User: The target is a HIT-type domain-containing protein from Thermoproteaceae: MVKCYVCGFEEAEYKCPRCGRWVCRHDWAGRHCAACEATLCRICGERFSISTCAKCGRPVCEKCSVRRGLIRICKFCLESSVY

The starting binder is a nanobody, numbered sequentially along its chain: EVQLLESGGGEVQPGGSLRLSCAASGFTFSLGKVSWYRQAPGKQREWVSTIFVGGTTLYAESVKGRFTISRDNAKNTLYLQMSSLRAEDTAVYYCAALDFSRLLLILSGGRPSDYWGQGTLVTVKP

Predicted structure:
Amino acid sequence: MVKCYVCGFEEAEYKCPRCGRWVCRHDWAGRHCAACEATLCRICGERFSISTCAKCGRPVCEKCSVRRGLIRICKFCLESSVY
Amino acid sequence: EVQLLESGGGEVQPGGSLRLSCAASGFTFSLGKVSWYRQAPGKQREWVSTIFVGGTTLYAESVKGRFTISRDNAKNTLYLQMSSLRAEDTAVYYCAALDFSRLLLILSGGRPSDYWGQGTLVTVKP
């Protein structure tokens, strides 16, 4: 009856507790829908992101990044700069 | 911008194993989930497996127990470990990603995937 918010093709089965959207089982990650999963930190996968990394574009939480003025740099990009 | 490149395909005997890789460049891990799909000649493309940012994995019933999806966030690479391969697994395998790099696009509607690789052929000999 109601189609999945994320894919638009399959019948929605789960209501995401964070955003209230209805999604199919292929867009349900167990705790949140795929759309909310997209806002999780790409480093830890646990905390929601507060910014994107200025070097690589990854969404990152506060603990997985370092603030440099008006931008943030993620831990992976900081580690890749080691000589 | 985002490019996905599959590799690791080839010919294998029934019961054999292959490991597919999906190398990503550009804004690779701004993506909210990554999936493997496959398409056999003359058939519709079928979903195989998905891995989410938080680590949850999903599998099509036809591949459960035989295939394992994983990823290495530091290397921007996804993997599909295939074992106990059967003739029915013969297909071109595609990795695909749903782009959530812009929050407004996420809020205004979803799509199955925004980026697709070119595919890698897996042939399981009869």

Model: Every structure and binding outcome here comes from computation rather than experiment.

User: The first trial is G54I, in the binder's CDR2, where the Gly54 backbone hydrogen-bonds to target Glu37. Tell me whether the variant gains or loses affinity.

Model: Neither; predicted affinity is about unchanged, so the starting design remains the incumbent. Ile54 rests against target Glu37 without the hydrogen bond, and binder Leu58 leaves target His26. The new packing may roughly offset those losses.

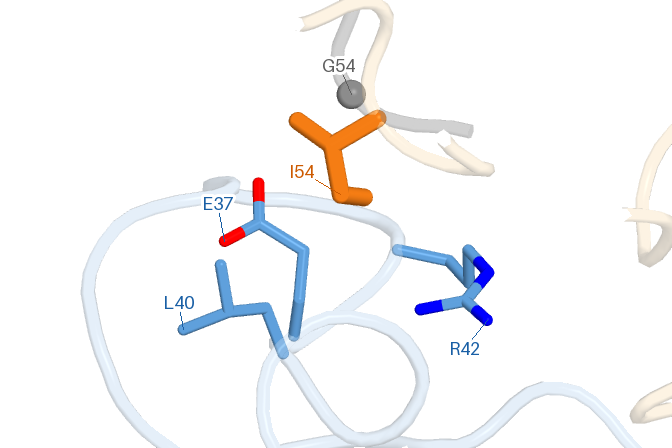
G54I beside target Glu37, Leu40 and Arg42, with the old residue gray, the new one orange and the target's residues blue. Throughout, dashed lines are the polar contacts of just the one model drawn; the text follows the consensus of the predictions, so the two can differ.

User: Ser30 in CDR1 has no stable contact, while Phe52 in CDR2 lies against target Asp27, Trp28, Ala29, Ala34 and Glu37. Which direction does affinity move with S30L/F52N?

Model: Downward, in the prediction. No reliable pose emerges. A small polar asparagine probably cannot replace the ring's broad packing, though the two mutations are not separated.

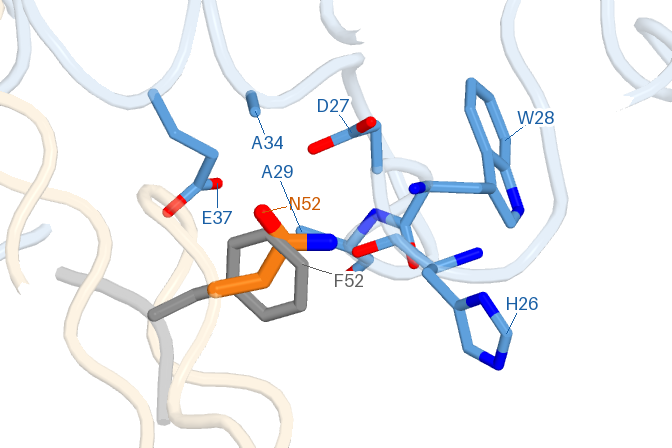
F52N laid onto the earlier pose, near target Asp27, Trp28, Ala29, Ala34 and Glu37.

User: Leu98 in CDR3 only grazes target Val6. Does L98R make this binder stickier?

Model: Yes, it is predicted to be stickier, and it becomes the incumbent. Arg98 packs against target Cys7 and forms a salt bridge with target Asp27, while binder Leu107 picks up target Phe48. The long, positive side chain likely helps by reaching a carboxylate that leucine cannot pair with.

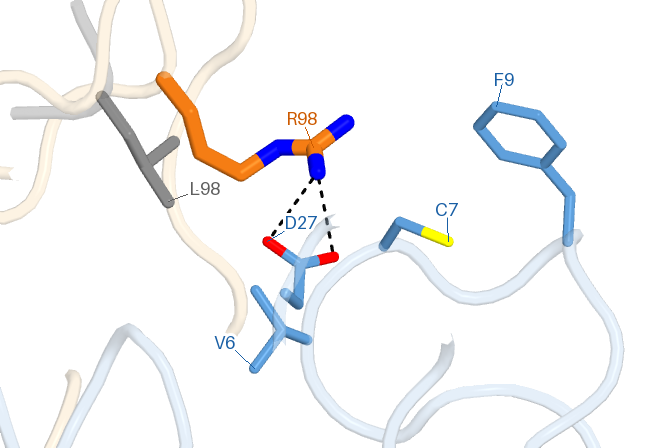
L98R with target Val6, Cys7, Phe9 and Asp27.

User: In this incumbent, Leu31 in CDR1 touches target Pro59, and binder Phe52 covers target Asp27, Trp28, Ala29 and Ala34. Does L31Y/F52L outperform it at binding?

Model: No, it is predicted to underperform badly. Its placement on the target is uncertain. Leucine keeps position 52 hydrophobic, so the flat aromatic shape may matter, but the bulkier Tyr31 could also be responsible.

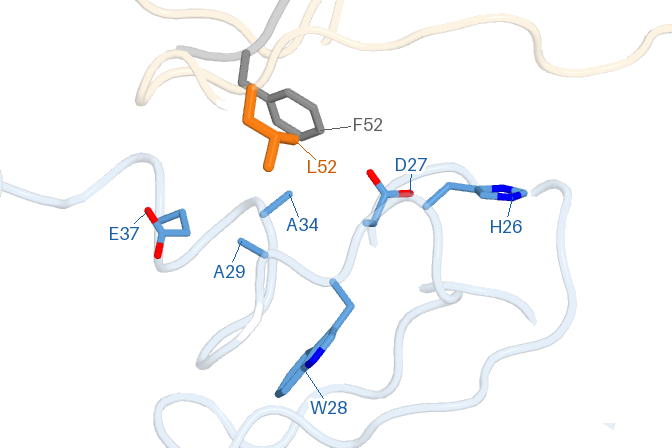
F52L with target His26, Asp27, Trp28, Ala29, Ala34 and Glu37.

User: Gly109 in CDR3 makes a backbone hydrogen bond to target Tyr5. Assess whether G109N is likely to gain or lose affinity.

Model: It is expected to lose affinity. Asn109 holds no lasting contact, and binder Ile106 leaves target Ala35, although binder Leu104 reaches target Thr39. Glycine may permit a loop shape that presents the backbone to Tyr5.

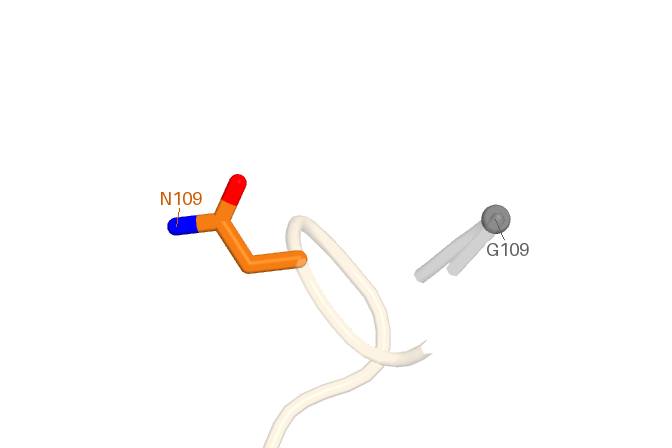
G109N, with the old binder laid onto the new pose.

User: F52R/F100W replaces binder Phe52, which sits on target Asp27, Trp28, Ala29 and Ala34, and CDR3's Phe100, which meets target Val6, Ala34, Ala35 and Ala38. Tell me whether it gains or loses affinity.

Model: It loses a great deal of predicted affinity, and no dependable complex is modelled. Arginine puts charge on a largely nonpolar patch, and tryptophan may crowd the target helix. Either could account for the loss.

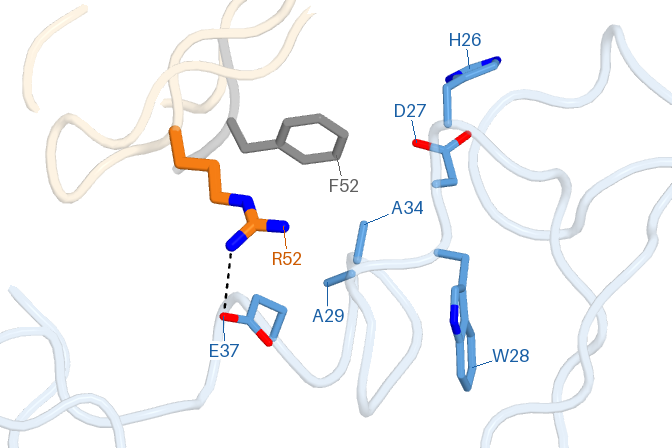
F52R among target Asp27, Trp28, Ala29, Ala34 and Glu37.

User: Binder Ser30 has no regular partner on the target. Which way does affinity move with S30D?

Model: Computed affinity moves downward. Asp30 only brushes target Arg42, without a salt bridge, and binder Leu107 loses target Phe48. These small shifts do not clearly explain the drop.

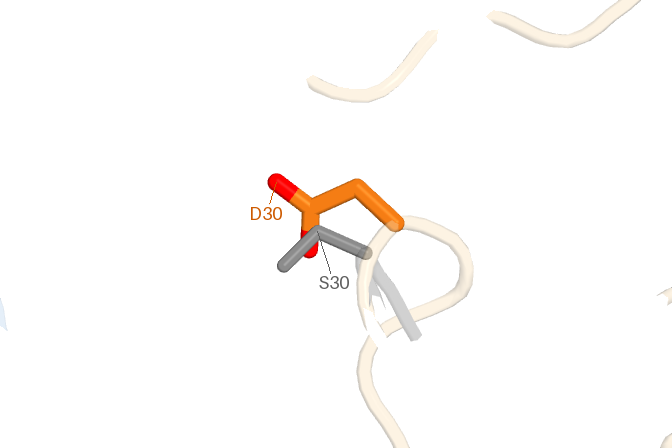
S30D, with no target residue near enough to draw.

User: S30G/S108G changes that same serine along with Ser108 in CDR3, which lightly touches target Tyr5. Does it make the binder stickier?

Model: No, it is predicted to be far less sticky, with no trustworthy pose. The serines' sparse contacts do not explain this. Added glycines might loosen the loops, making their binding shapes costlier to adopt.

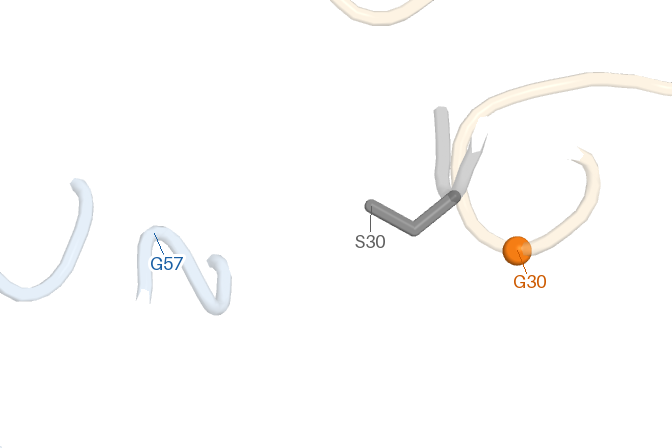
S30G near target Gly57.

User: Ile106 in CDR3 leans on Ala35 in the target helix. Does I106L outperform the incumbent?

Model: No, it underperforms in modelled binding. Leu106 merely skims target Thr39, and binder Leu107 parts from target Phe48. Since leucine and isoleucine are the same size, the position of the branch probably matters for the fit against Ala35.

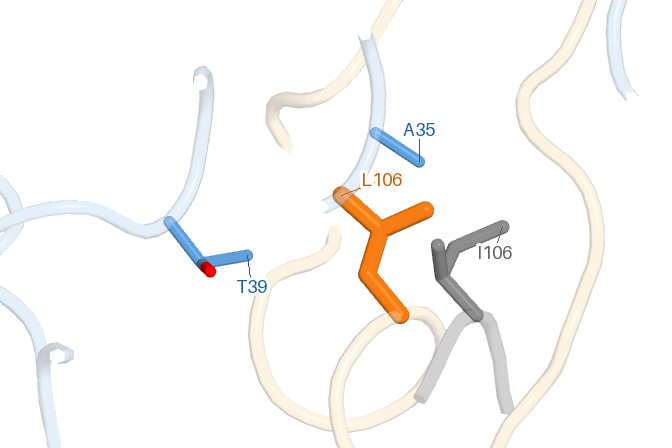
I106L with target Ala35 and Thr39.

User: Binder Gly54 hydrogen-bonds to target Glu37, while binder Arg98 touches target Cys7 and pairs with target Asp27. Assess whether G54N/R98Q is likely to gain or lose affinity.

Model: A large loss is expected. The variant has no convincing bound arrangement. Neutral glutamine cannot keep the salt bridge, which is a plausible cause, but Asn54 may contribute too.

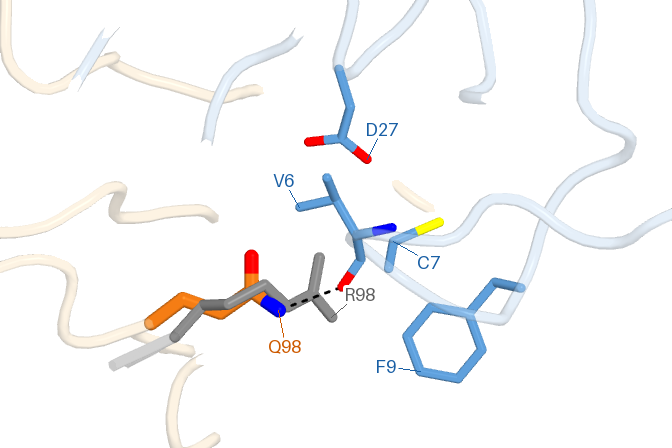
R98Q with target Val6, Cys7, Phe9 and Asp27.

User: Val53 in CDR2 packs against target Ala38. Tell me whether V53A gains or loses affinity.

Model: It loses predicted affinity. Ala53 still meets target Ala38, while the contact between binder Leu107 and target Phe48 disappears. The smaller side chain probably buries less of the helix surface.

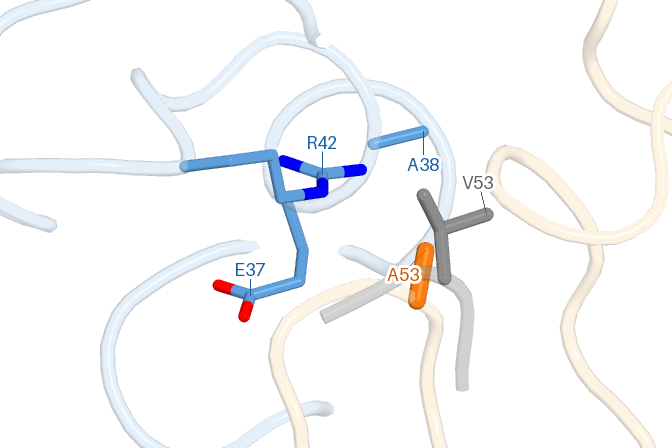
V53A beside target Glu37, Ala38 and Arg42.

User: I106F puts a ring where binder Ile106 meets target Ala35. Which direction does affinity move?

Model: Downward, by the prediction. Phe106 finds no consistent partner. Binder Leu104 replaces Leu103 against target Thr39, and binder Leu107 loses target Phe48. Together with I106L, this suggests that the site needs a particular shape as well as hydrophobicity.

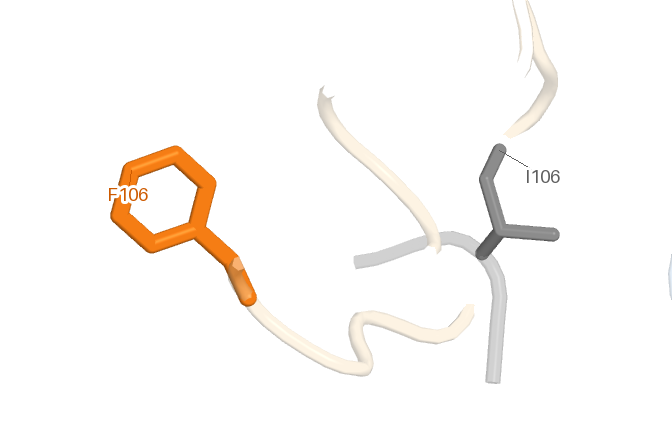
I106F, with the old binder superimposed on the new pose.

User: Binder Phe52 spans target Asp27, Trp28, Ala29 and Ala34, and its neighbour Val53 touches target Ala38. Does F52V/V53R make the binder stickier?

Model: No, it is modelled as much less sticky. Its contacts cannot be assigned with confidence. Every variant lacking Phe52 has fared worse, which points to the ring, but each carries a second mutation, here a bulky charge at a nonpolar contact.

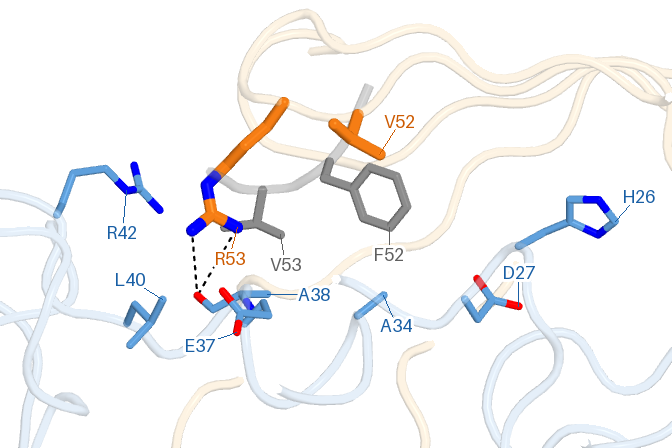
F52V/V53R with target His26, Asp27, Ala34, Glu37, Ala38 and Arg42.

User: G109M replaces the binder glycine whose backbone bonds to target Tyr5. Does it outperform the incumbent?

Model: No, it is predicted to underperform. Methionine makes no persistent contact. Binder Ile106 and Leu107 lose target Ala35 and Phe48, respectively, and binder Arg111 loses its hydrogen bond to the target Tyr5 backbone. The disturbance appears to spread along CDR3.

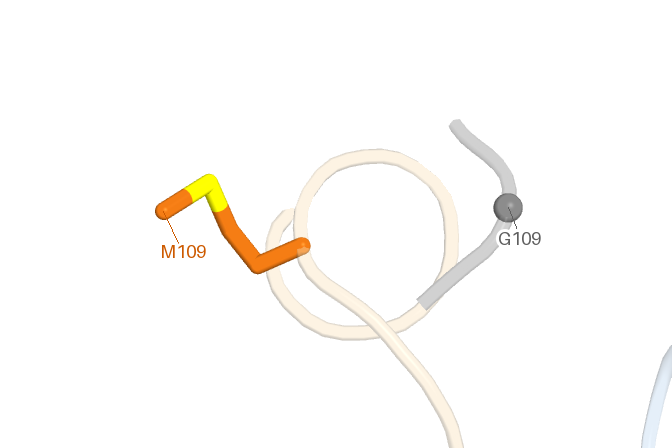
G109M, with no target residue close enough to show.

User: G109D puts a short acidic side chain on that same glycine, the partner of target Tyr5. Assess whether it is likely to gain or lose affinity.

Model: It is expected to lose affinity. Asp109 keeps only a glancing contact with target Tyr5, and binder Ile106 and Leu107 again lose their packing. Amide, hydrophobic and acidic replacements all forfeit the backbone bond, so glycine's small size or flexibility is probably what counts.

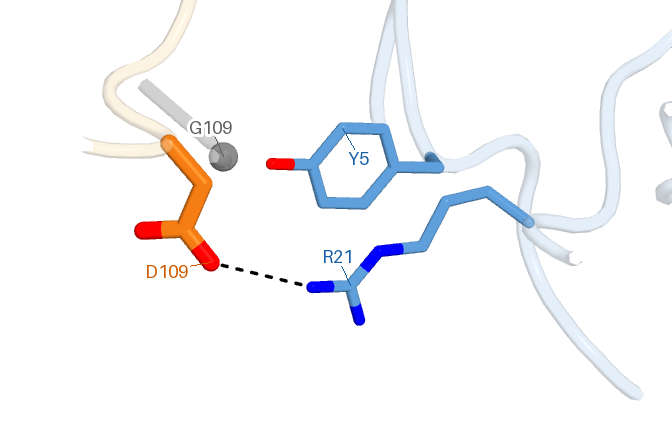
G109D near target Tyr5 and Arg21.

User: G54A adds a methyl group to binder Gly54, whose backbone bonds to target Glu37. Tell me whether it gains or loses affinity.

Model: It gains a great deal of predicted affinity, making G54A/L98R the incumbent. Ala54 keeps the bond and packs against target Glu37 and Arg42. The backbones of binder Val53 and Gly55 now also bond to Glu37, and binder Phe52 trades target Asp27 for Glu37. Binder Phe100 and Leu103 give up target Ala38 and Thr39, respectively. A methyl seems small enough to settle the loop around the glutamate, whereas isoleucine adds packing at the expense of the bond.

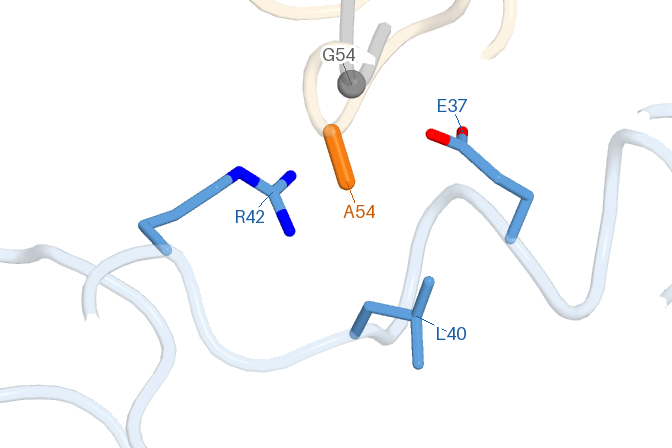
G54A with target Glu37, Leu40 and Arg42.

User: Leu58 in CDR2 now touches target Ala29, and Leu107 in CDR3 makes a backbone hydrogen bond to target Tyr5. Which direction does affinity move with L58T/L107Y?

Model: Upward, in the prediction, and both mutations join the incumbent. Tyr107 keeps that bond and adds a backbone bond to target Arg21. It also nestles against target Cys19, Arg21, Ala35 and Cys36, and hydrogen-bonds to the Cys36 backbone. Thr58 just grazes target Trp28, and binder Phe52 regains target Asp27. A ring tipped with a hydroxyl plausibly suits a site offering both packing surface and exposed backbone, but neither mutation is tested alone.

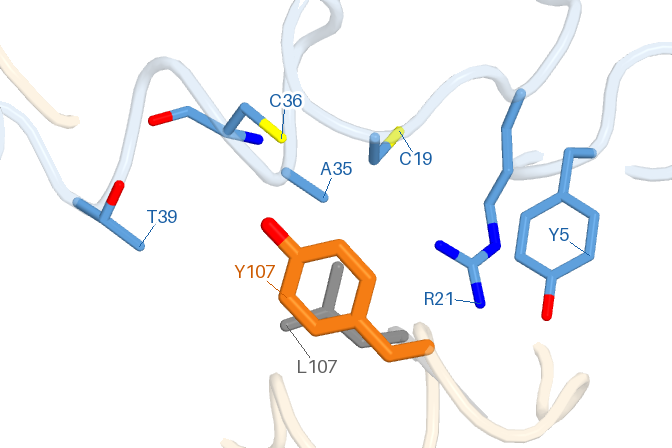
L107Y with target Tyr5, Cys19, Arg21, Ala35, Cys36 and Thr39.

User: Binder Ala54 bonds through its backbone to target Glu37 and sits against target Glu37 and Arg42. Does A54F make the binder stickier?

Model: No, it is predicted to be far less sticky. Phe54 contacts target Glu37, Leu40 and Arg42, and binder Arg98, Phe100 and Leu103 gain packing. However, the backbone bonds from binder positions 53 to 55 to Glu37 vanish, as does Phe52's contact with it. The ring probably displaces the loop, costing more than the extra packing returns.

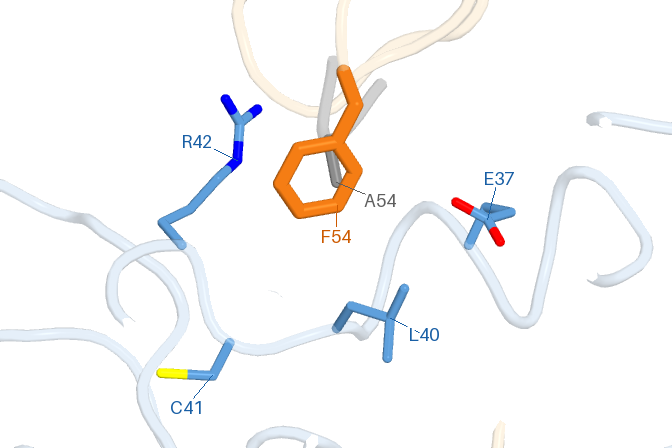
A54F with target Glu37, Leu40, Cys41 and Arg42.

User: Which design ranks best overall?

Model: G54A/L58T/L98R/L107Y, which is predicted to bind far better than the start and has a confidently modelled interface: EVQLLESGGGEVQPGGSLRLSCAASGFTFSLGKVSWYRQAPGKQREWVSTIFVAGTTTYAESVKGRFTISRDNAKNTLYLQMSSLRAEDTAVYYCAARDFSRLLLIYSGGRPSDYWGQGTLVTVKP

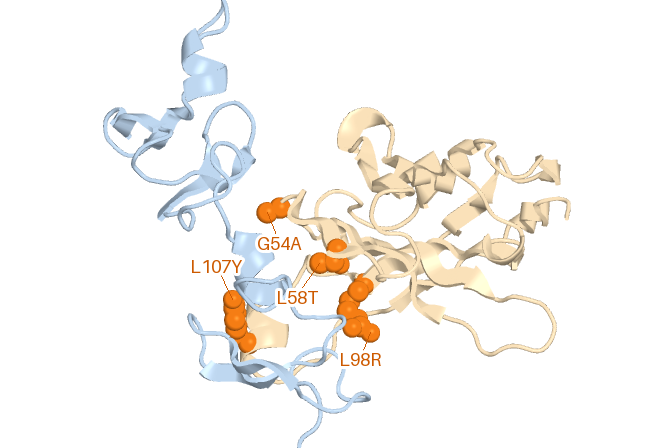
The whole final complex, with the target pale blue, the binder pale orange and the side chains that differ from the start as orange spheres.

User: What does this target want from a binder?

Model: The predictions favor a CDR2 whose backbone, from position 53 to 56, hydrogen-bonds to target Glu37. Alanine fits best among the residues tried at 54, with valine at 53 against target Ala38 and, apparently, phenylalanine at 52 across the patch around target Trp28 and Ala34.

They also favor positive charge beside target Asp27, supplied by binder Lys33 and Arg98, and hydrophobic cover for the target helix from binder Phe100 and Leu103. Tyrosine at 107, tested together with threonine at 58, fills the site around target Arg21 and Cys36, while glycine at 109 keeps the backbone bonded to target Tyr5.

The predictions argue against a large ring at binder position 54, a side chain at 109, aspartate at 30, trimming Val53, or exchanging Ile106 for leucine or phenylalanine. Paired mutations that remove Phe52 or Arg98, or put glycines at 30 and 108, also fare poorly. Extra packing appears to pay when it leaves the backbone hydrogen bonds intact.